Scientist: The target is the archaeal large ribosomal subunit protein eL18. Its sequence is: MTKRTGPTNESTKQIIVSLYHASEKNKVKLWRDIAERLQKSSRIIPSVNLSKIEKYAKNETETIIIPGKLLGDGLITKKITVSSLKASKAAIKKLTACGGKYITLEELIKTNPKGKTTRIMA
The starting binder is a nanobody, numbered straight along its chain: QVQLQESGGGLVQPGGSLRLSCIASGRSLSDLNMGWFRQVPGKERTFVSGIFWSDGSTYYVNSVKGRFTISRDRAKNTVYLQMNSLKPEDTAVYYCAARYYGSPTTYWGQGTQVTVSS

Structure prediction before any mutation:
């Protein structure tokens, strides 16, 4: 027995449903796009390290959305809000230490239902 | 706390139709969001369609949008999935799923087989 079978799998399904619902309720294609990506990659999800965010983030006002896992490799100095399906403890610690913020996808839908000032990074 | 019973699966030719039903029973059904997942052997269950009990809004994955219609009968605590223009790739075990708003727990039925074959 080598694969995921527990609550994490159920949590991912719940987030996918929430994204489809938010897309329909708010008429925002962003949430549907994220949901389609997460469901298509159910076995292997994309990962993004802090170094990529540091390199490619254009400003500190955009929220970066990762349809996968945020990893903690590299340096982060920019004060950026990041949202993702999953995040390593190290990534969250580094991000918050420089004044950035990590929020879950469900929290993002709740606080920014129209998806304004966001960008997907994969 | 919640029990789900699916019915309506079967064998159908491509282009045909089936209507799945899912009856929910349990302690408290208000706030219960319901939907359908499907599973092909060797793969995880994937989302198909859902309906929010509170406002009745419906949502679908892209692959079934326009062909499948989810609906509900609040008096019977039943959710339906009308599946039209069925394709062989729709072949799967279809599971009814229910979740209370804000809860991490999903309740599942036992599944009903849908087979689309010429």
């Amino acid at each position: 027995m080598t694969k995921r079978t527990g609550p994490t799998n159920e949590s991912t399904k719940q987030i996918i449903v929430s994204l489809y619902h938010a897309s329909e309720k708010n008429k925002v294609k962003l949430w549907r796009d994220i949901a389609e990506r997460l469901q298509k990659s159910s076995r292997i999800i994309p990962s993004v390290n802090l170094s990529k965010i540091e390199k490619y983030a254009k400003n500190e006002t955009e929220t970066i959305i990762i349809p996968g896992k945020l990893l903690g490799d590299g340096l982060i100095t920019k004060k950026i809000t990041v949202s993702s399906l999953k995040a390593s403890k190290a990534a969250i610690k580094k991000l918050t230490a420089c004044g950035g913020k990590y929020i879950t996808l469900e929290e993002l839908i709740k606080t920014n239902p129209k998806g304004k000032t966001t960008r997907i990074m994969a | 706390q919640v029990q789900l019973q699916e019915s309506g699966g079967g064998l159908v030719q491509p282009g045909g139709s089936l209507r799945l039903s899912c009856i929910a029973s349990g302690r408290s059904l208000s706030d219960l969001n319901m939907g359908w997942f499907r599973q092909v052997p060797g793969k995880e269950r994937t989302f198909v369609s859902g309906i929010f009990w509170s406002d009745g809004s419906t949502y679908y994955v892209n692959s079934v949008k326009g062909r499948f219609t989810i609906s509900r009968d609040r008096a019977k605590n039943t959710v339906y999935l009308q599946m039209n223009s069925l394709k062989p790739e729709d072949t799967a075990v279809y599971y009814c799923a229910a979740r209370y708003y804000g809860s991490p727990t999903t309740y599942w039925g036992q599944g009903t087989q849908v087979t689309v074959s010429s």
Every structure and binding effect we discuss is computed; none has been measured in a laboratory. The first mutant changes aspartate 55 to glycine. Asp55 is in CDR2, where it only just reaches the target's His21. What is the predicted consequence for binding?

Colleague: Decline, and a large one. The model no longer settles on a confident way of docking, so there are no new contacts to read. Glycine removes a negative charge beside a histidine that can carry a positive one, which may be part of the cost. The starting design stays the reference.

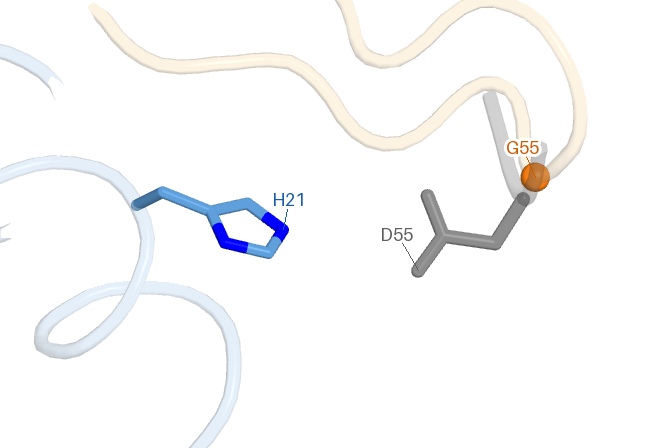
Close-up of aspartate 55 to glycine, laid onto the earlier design's pose, with the old side chain gray, the new one orange and the target's His21 blue. Dashes in these pictures mark polar contacts in a single prediction; some don't hold up in repeat predictions, and the text doesn't count them.

Scientist: Next, a double mutant: serine 57 to asparagine in CDR2 and threonine 105 to isoleucine in CDR3. Ser57 hydrogen-bonds to the target's His21, while Thr105 has no steady contact. Is predicted binding tightened or loosened?

Colleague: Loosened, by a wide margin in the predictions. Docking is again uncertain. Asparagine is still polar but larger than serine, so it may crowd the spot near His21. The two changes came together, so neither can be blamed alone. The reference is unchanged.

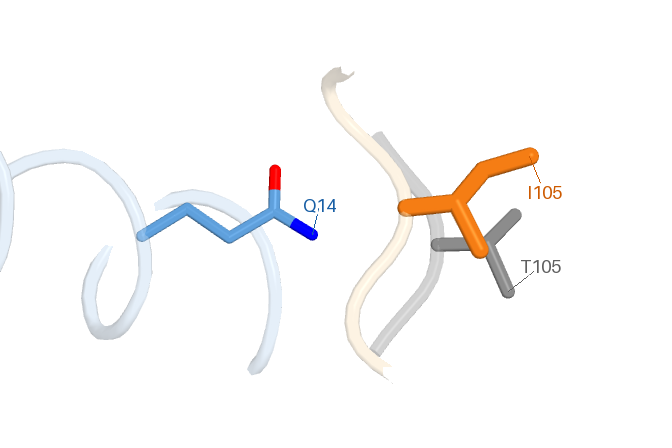
Close-up of threonine 105 to isoleucine, with the target's Gln14.

Scientist: Now three changes: phenylalanine 52 to isoleucine, serine 57 to glutamate and serine 103 to threonine. In the reference, Phe52 packs against the target's His21, Ser57 hydrogen-bonds to that same histidine, and Ser103 lightly grazes the target's Gln14. Does predicted binding get better or worse?

Colleague: Much worse, most likely. No trustworthy docked arrangement comes out. Isoleucine is greasy but has no aromatic ring to set against His21, and glutamate is bulkier than serine. Either could contribute, and the mutant doesn't separate them. We keep the reference.

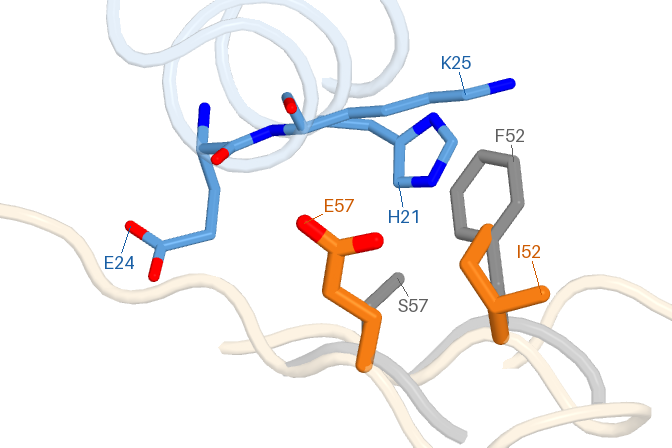
Close-up of phenylalanine 52 to isoleucine and serine 57 to glutamate, laid onto the earlier design's pose, with the target's His21, Glu24 and Lys25.

Scientist: A single change next, tyrosine 59 to arginine. Tyr59, in CDR2, packs against the target's Val17, Tyr20 and His21. Does the mutant leave the predicted affinity intact?

Colleague: No, the predicted affinity drops sharply, and the docking becomes unreliable. With only one change, the loss belongs to this position. Arginine gives up the aromatic ring and brings a charge to a patch that includes a valine and a tyrosine, which is probably a poor trade. The reference stands.

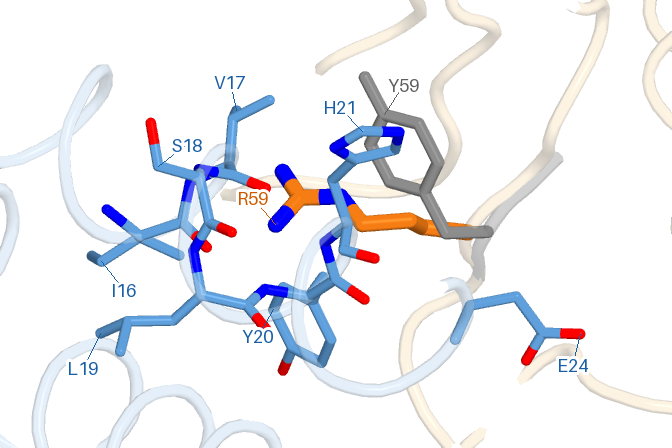
Close-up of tyrosine 59 to arginine, laid onto the earlier design's pose, with target residues including Val17, Tyr20, His21 and Glu24.

Scientist: Then phenylalanine 52 to glutamine, aspartate 55 to serine and serine 103 to leucine, all together. Phe52 packs on the target's His21, Asp55 just reaches it, and Ser103 brushes the target's Gln14. Is this a favourable combination?

Colleague: No, strongly unfavourable as predicted. The model has no dependable placement for it. The mutant loses both the aromatic ring and the negative charge near His21, a plausible double cost, though the leucine may matter too. The reference remains as it was.

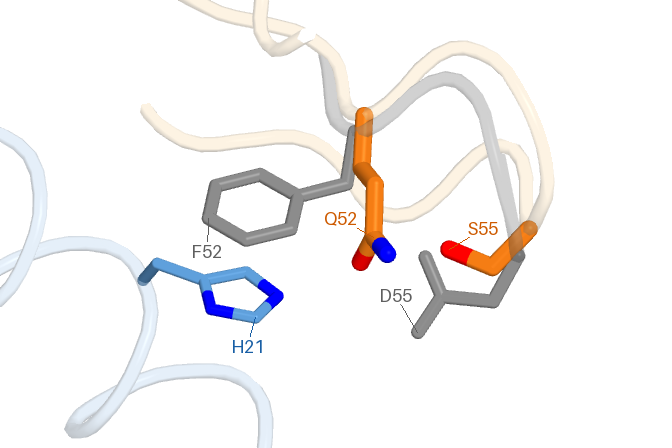
Close-up of phenylalanine 52 to glutamine and aspartate 55 to serine, laid onto the earlier design's pose, with the target's His21.

Scientist: What happens to predicted binding if tyrosine 100 goes to arginine? Tyr100 is in CDR3 and makes no steady contact with the target.

Colleague: It improves. Arg100 makes no steady contact either, so the contacts don't explain the gain. This mutant becomes the new reference, and Arg100 is carried forward.

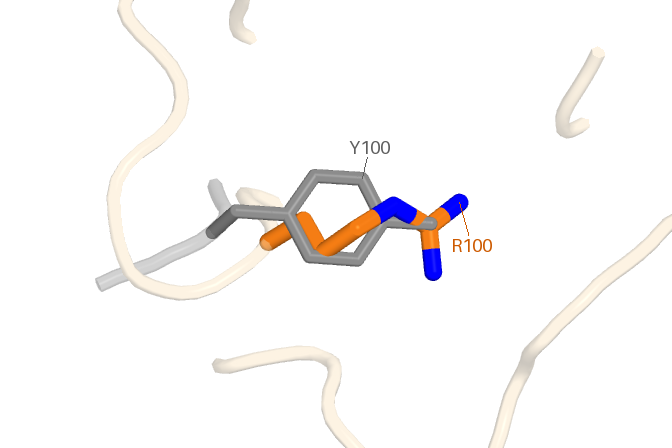
Close-up of tyrosine 100 to arginine, with no target residue near enough to be drawn.

Scientist: On top of Arg100, we take serine 28 to threonine in CDR1 and threonine 58 to alanine in CDR2. Ser28 has no steady target contact, and Thr58 only skims the target's Glu24. A verdict on the predicted effect?

Colleague: Improvement. The contacts hardly move: Thr28 still touches nothing steadily, and Ala58 still skims Glu24. They give no clear reason, and the two changes can't be credited separately. Both are kept, so the reference now carries Thr28, Ala58 and Arg100.

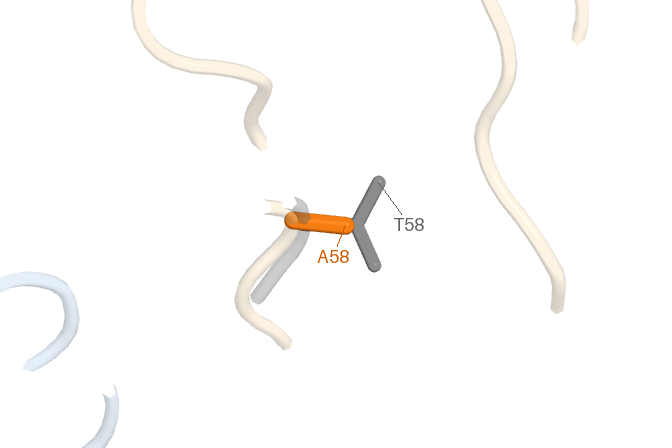
Close-up of threonine 58 to alanine, with no target residue near enough to be drawn.

Scientist: Now tyrosine 101 to arginine, right beside the arginine we kept. Tyr101 has no steady contact in the reference. Is predicted binding tightened or loosened?

Colleague: Loosened, by the look of it. Arg101 finds no steady contact. It does make three arginines in a row, at 99, 100 and 101, and that crowding of positive charge may be unhelpful, but the contacts themselves don't settle it. The reference is retained.

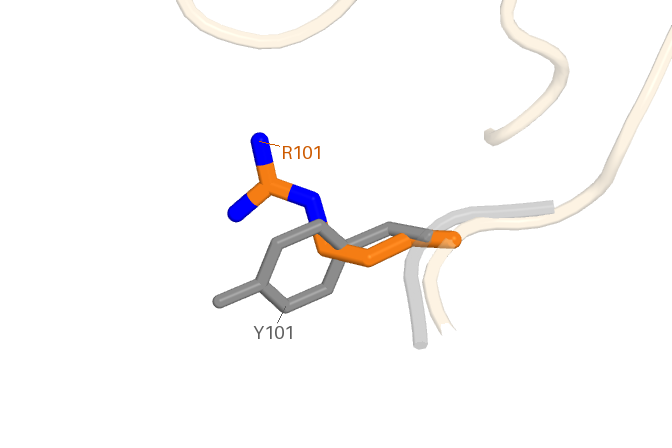
Close-up of tyrosine 101 to arginine, with no target residue near enough to be drawn.

Scientist: The same change returns with two others: serine 54 to aspartate, tyrosine 101 to arginine and threonine 105 to proline. None of the three original residues holds a steady target contact. Better or worse?

Colleague: Worse, most likely. None of the new residues gains a steady contact. Arginine 101 is predicted to be harmful by itself, so it may account for some of the loss, but the shares of the other two are unknown. We stay with the reference.

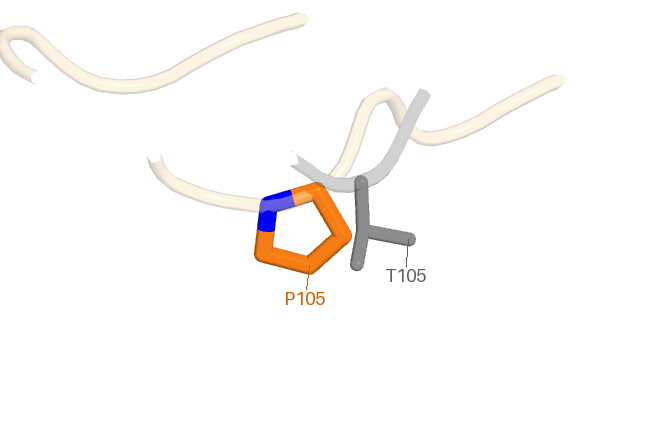
Close-up of threonine 105 to proline, with no target residue near enough to be drawn.

Scientist: Back to CDR2, with alanine 58 to tyrosine. Ala58 skims the target's Glu24. Does the predicted affinity survive?

Colleague: No, it falls a long way. Tyr58 still only skims Glu24, so the much larger side chain buys no firmer contact. Its bulk may simply be unwelcome here. Ala58 stays in the reference.

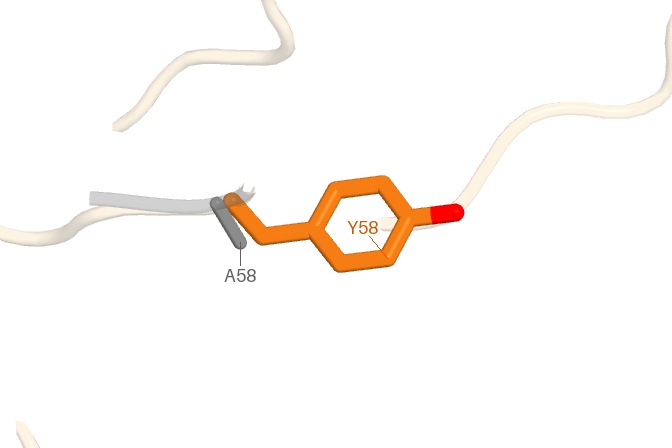
Close-up of alanine 58 to tyrosine, with no target residue near enough to be drawn.

Scientist: Next, phenylalanine 52 to tyrosine, alanine 58 to threonine and arginine 100 to tyrosine. Phe52 packs on the target's His21, Ala58 skims Glu24, and Arg100 has no steady contact. The last two changes restore starting residues. Is the set favourable?

Colleague: No, unfavourable in the predictions. Tyr52 still packs on His21, as an aromatic ring might be expected to, while Thr58 only grazes Glu24 and Tyr100 touches nothing steadily. Undoing two changes that came with gains may explain the decline, but the set can't be split. The reference holds.

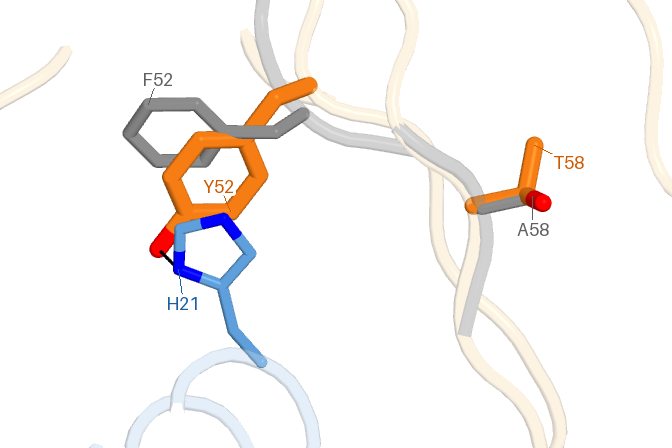
Close-up of phenylalanine 52 to tyrosine and alanine 58 to threonine, with the target's His21.

Scientist: What happens to predicted binding with threonine 105 to proline alone? Thr105 has no steady target contact.

Colleague: It gets much weaker, and confidence in the docking goes with it. Since Thr105 touches nothing steadily, lost contacts can't be the explanation. Proline is more rigid than threonine, so it may disturb the loop's shape. No update to the reference.

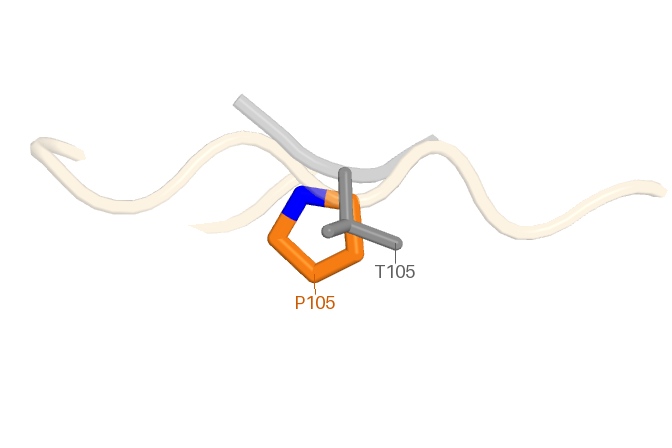
Close-up of threonine 105 to proline, laid onto the earlier design's pose, with no target residue near enough to be drawn.

Scientist: Three changes again: alanine 58 to tyrosine, tyrosine 59 to threonine and arginine 99 to glutamine. Ala58 skims the target's Glu24, Tyr59 packs on Val17, Tyr20 and His21, and Arg99 both packs on and hydrogen-bonds to Gln14. The predicted effect?

Colleague: Decline, again a large one, with no docking the model trusts. Tyrosine 58 is already predicted to be costly alone, and threonine removes the ring at 59, so either may weigh here. What glutamine 99 adds can't be told. The reference is untouched.

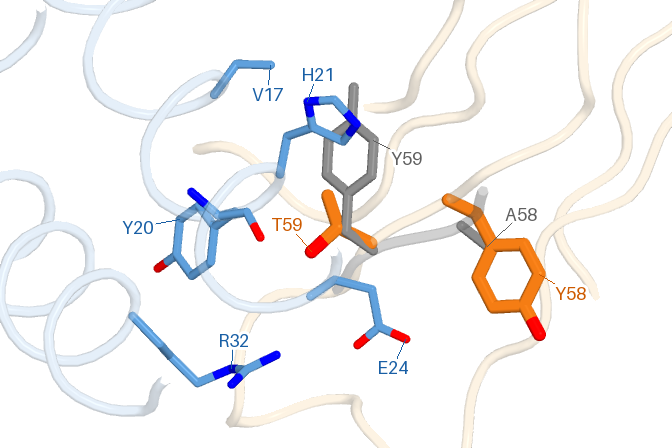
Close-up of tyrosine 59 to threonine and alanine 58 to tyrosine, laid onto the earlier design's pose, with the target's Val17, Tyr20, His21, Glu24 and Arg32.

Scientist: Then a CDR3 pair, proline 104 to serine and threonine 105 to proline, which shifts the proline along by one. Pro104 grazes the target's Gln14; Thr105 has no steady contact. Tightened or loosened?

Colleague: Loosened, and heavily, according to the predictions. The docked arrangement is lost, just as with proline 105 alone. Serine 104 doesn't rescue it in this setting, and the contacts don't say why. The reference carries on.

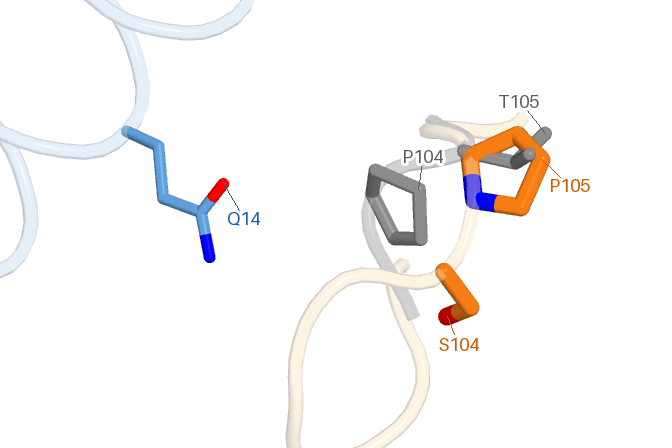
Close-up of proline 104 to serine and threonine 105 to proline, laid onto the earlier design's pose, with the target's Gln14.

Scientist: Now alanine 58 to threonine with arginine 99 to glutamine. Ala58 skims the target's Glu24, and Arg99 packs on and hydrogen-bonds to Gln14. Does predicted binding get better or worse?

Colleague: Far worse, most likely, and the model can't place the binder with confidence. Glutamine is polar but shorter than arginine and uncharged, so it may not replace what Arg99 does at Gln14. Threonine 58 may also contribute. Nothing is carried forward.

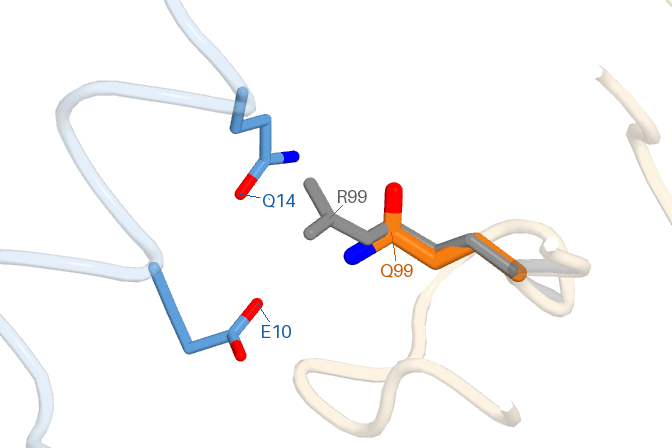
Close-up of arginine 99 to glutamine, laid onto the earlier design's pose, with the target's Glu10 and Gln14.

Scientist: Position 99 alone, then: arginine to tyrosine, giving up that packing and hydrogen bond at Gln14. Is the predicted affinity left intact?

Colleague: No, it drops. Tyr99 packs on the target's Val17 instead. Elsewhere, the binder's Lys65 forms a salt bridge with Glu24, and the backbone of Ser103 hydrogen-bonds to Gln14. Those gains evidently don't make up for the change, perhaps because the Arg99 hydrogen bond is gone. Arg99 stays in the reference.

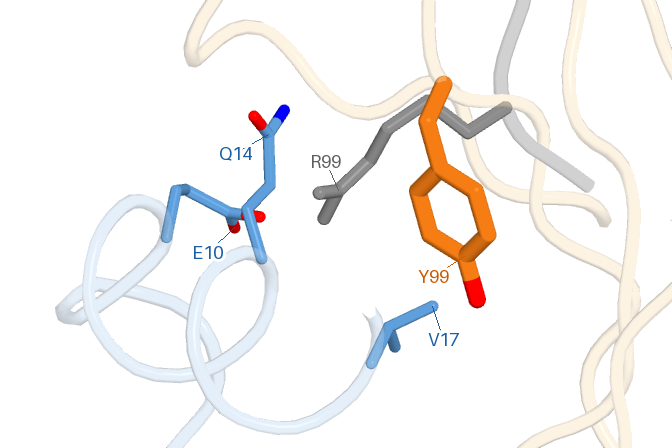
Close-up of arginine 99 to tyrosine, with the target's Glu10, Gln14 and Val17.

Scientist: Another triple: phenylalanine 52 to tyrosine, tyrosine 59 to serine and proline 104 to glutamine. Phe52 packs on the target's His21, Tyr59 on Val17, Tyr20 and His21, and Pro104 brushes Gln14. Favourable?

Colleague: No, very unfavourable as modelled, with no convincing docked arrangement. Serine is small and has no ring to cover the patch that Tyr59 covers, a likely contributor, though the three changes aren't separated. The reference is kept.

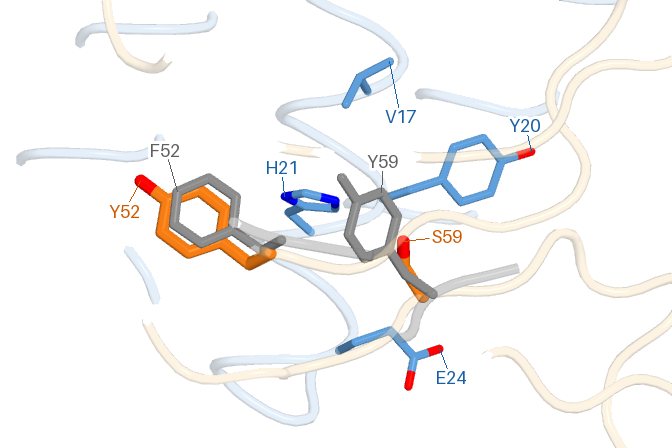
Close-up of tyrosine 59 to serine and phenylalanine 52 to tyrosine, with the target's Val17, Tyr20, His21 and Glu24.

Scientist: And arginine 99 to isoleucine, together with proline 104 to serine and threonine 105 to proline? Arg99 packs on and hydrogen-bonds to the target's Gln14, Pro104 grazes it, and Thr105 has no steady contact. What happens to predicted binding?

Colleague: It improves. Ile99 packs on Gln14 and Val17, the backbone of Ser104 hydrogen-bonds to Gln14, and Pro105 grazes it. Nearby, Thr106 gains a hydrogen bond to Gln14 and Asn33 packs on Val17, though Lys43 now sits near the like-charged Arg43 of the target. The serine and proline pair fails without isoleucine, so Ile99 makes the difference in that setting, plausibly as a greasy partner for Val17. Isoleucine alone is untested. All three changes enter the reference.

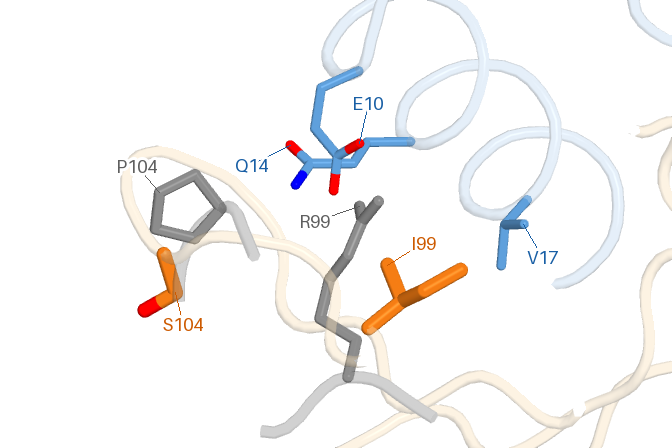
Close-up of arginine 99 to isoleucine and proline 104 to serine, with the target's Glu10, Gln14 and Val17.

Scientist: So which design is the overall best?

Colleague: This last one, with Thr28, Ala58, Ile99, Arg100, Ser104 and Pro105. It is predicted to bind far better than the start, with moderate confidence in the interface. Its sequence is: QVQLQESGGGLVQPGGSLRLSCIASGRTLSDLNMGWFRQVPGKERTFVSGIFWSDGSAYYVNSVKGRFTISRDRAKNTVYLQMNSLKPEDTAVYYCAAIRYGSSPTYWGQGTQVTVSS

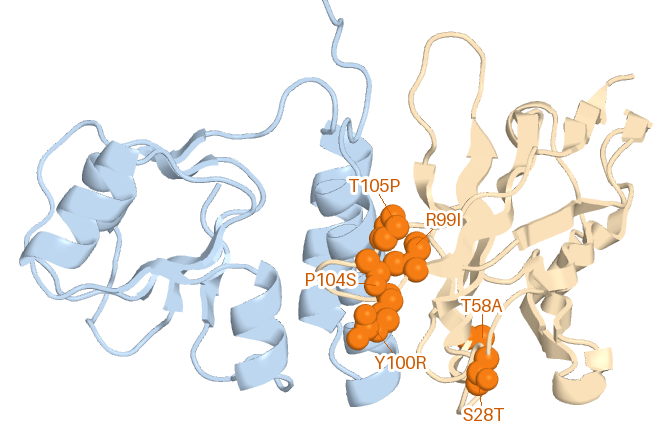
The whole final complex, with the target pale blue, the binder pale orange and the side chains that differ from the start shown as orange spheres.

Scientist: What does this target want from a binder?

Colleague: The predictions favor an aromatic, greasy surface against the helix carrying Lys13, Val17, Tyr20 and His21. Tyr59 is central: arginine there fails alone, and threonine and serine fail in company. Position 52 seems to want an aromatic ring facing His21, though it was never changed alone. The framework helps too, with Phe37 and Trp108 on Lys13, Phe47 on Val17 and Tyr20, and Glu44 offering Lys13 an opposite charge. Asn62 serves the polar edge at Arg32 and Glu36.

Near His21, the predictions favor keeping Asp55 and, less certainly, the small Ser57. Position 58 suits a small residue; tyrosine is costly there.

In CDR3, read the loop as a unit. Isoleucine at 99 works with serine 104 and proline 105, while tyrosine at 99 loses ground and proline 105 without isoleucine does badly. Arginine helps at 100 but hurts at 101, and contacts explain neither. What to avoid, then, is stripping rings from the central patch, adding bulk at 58, or borrowing one piece of the CDR3 combination without the rest.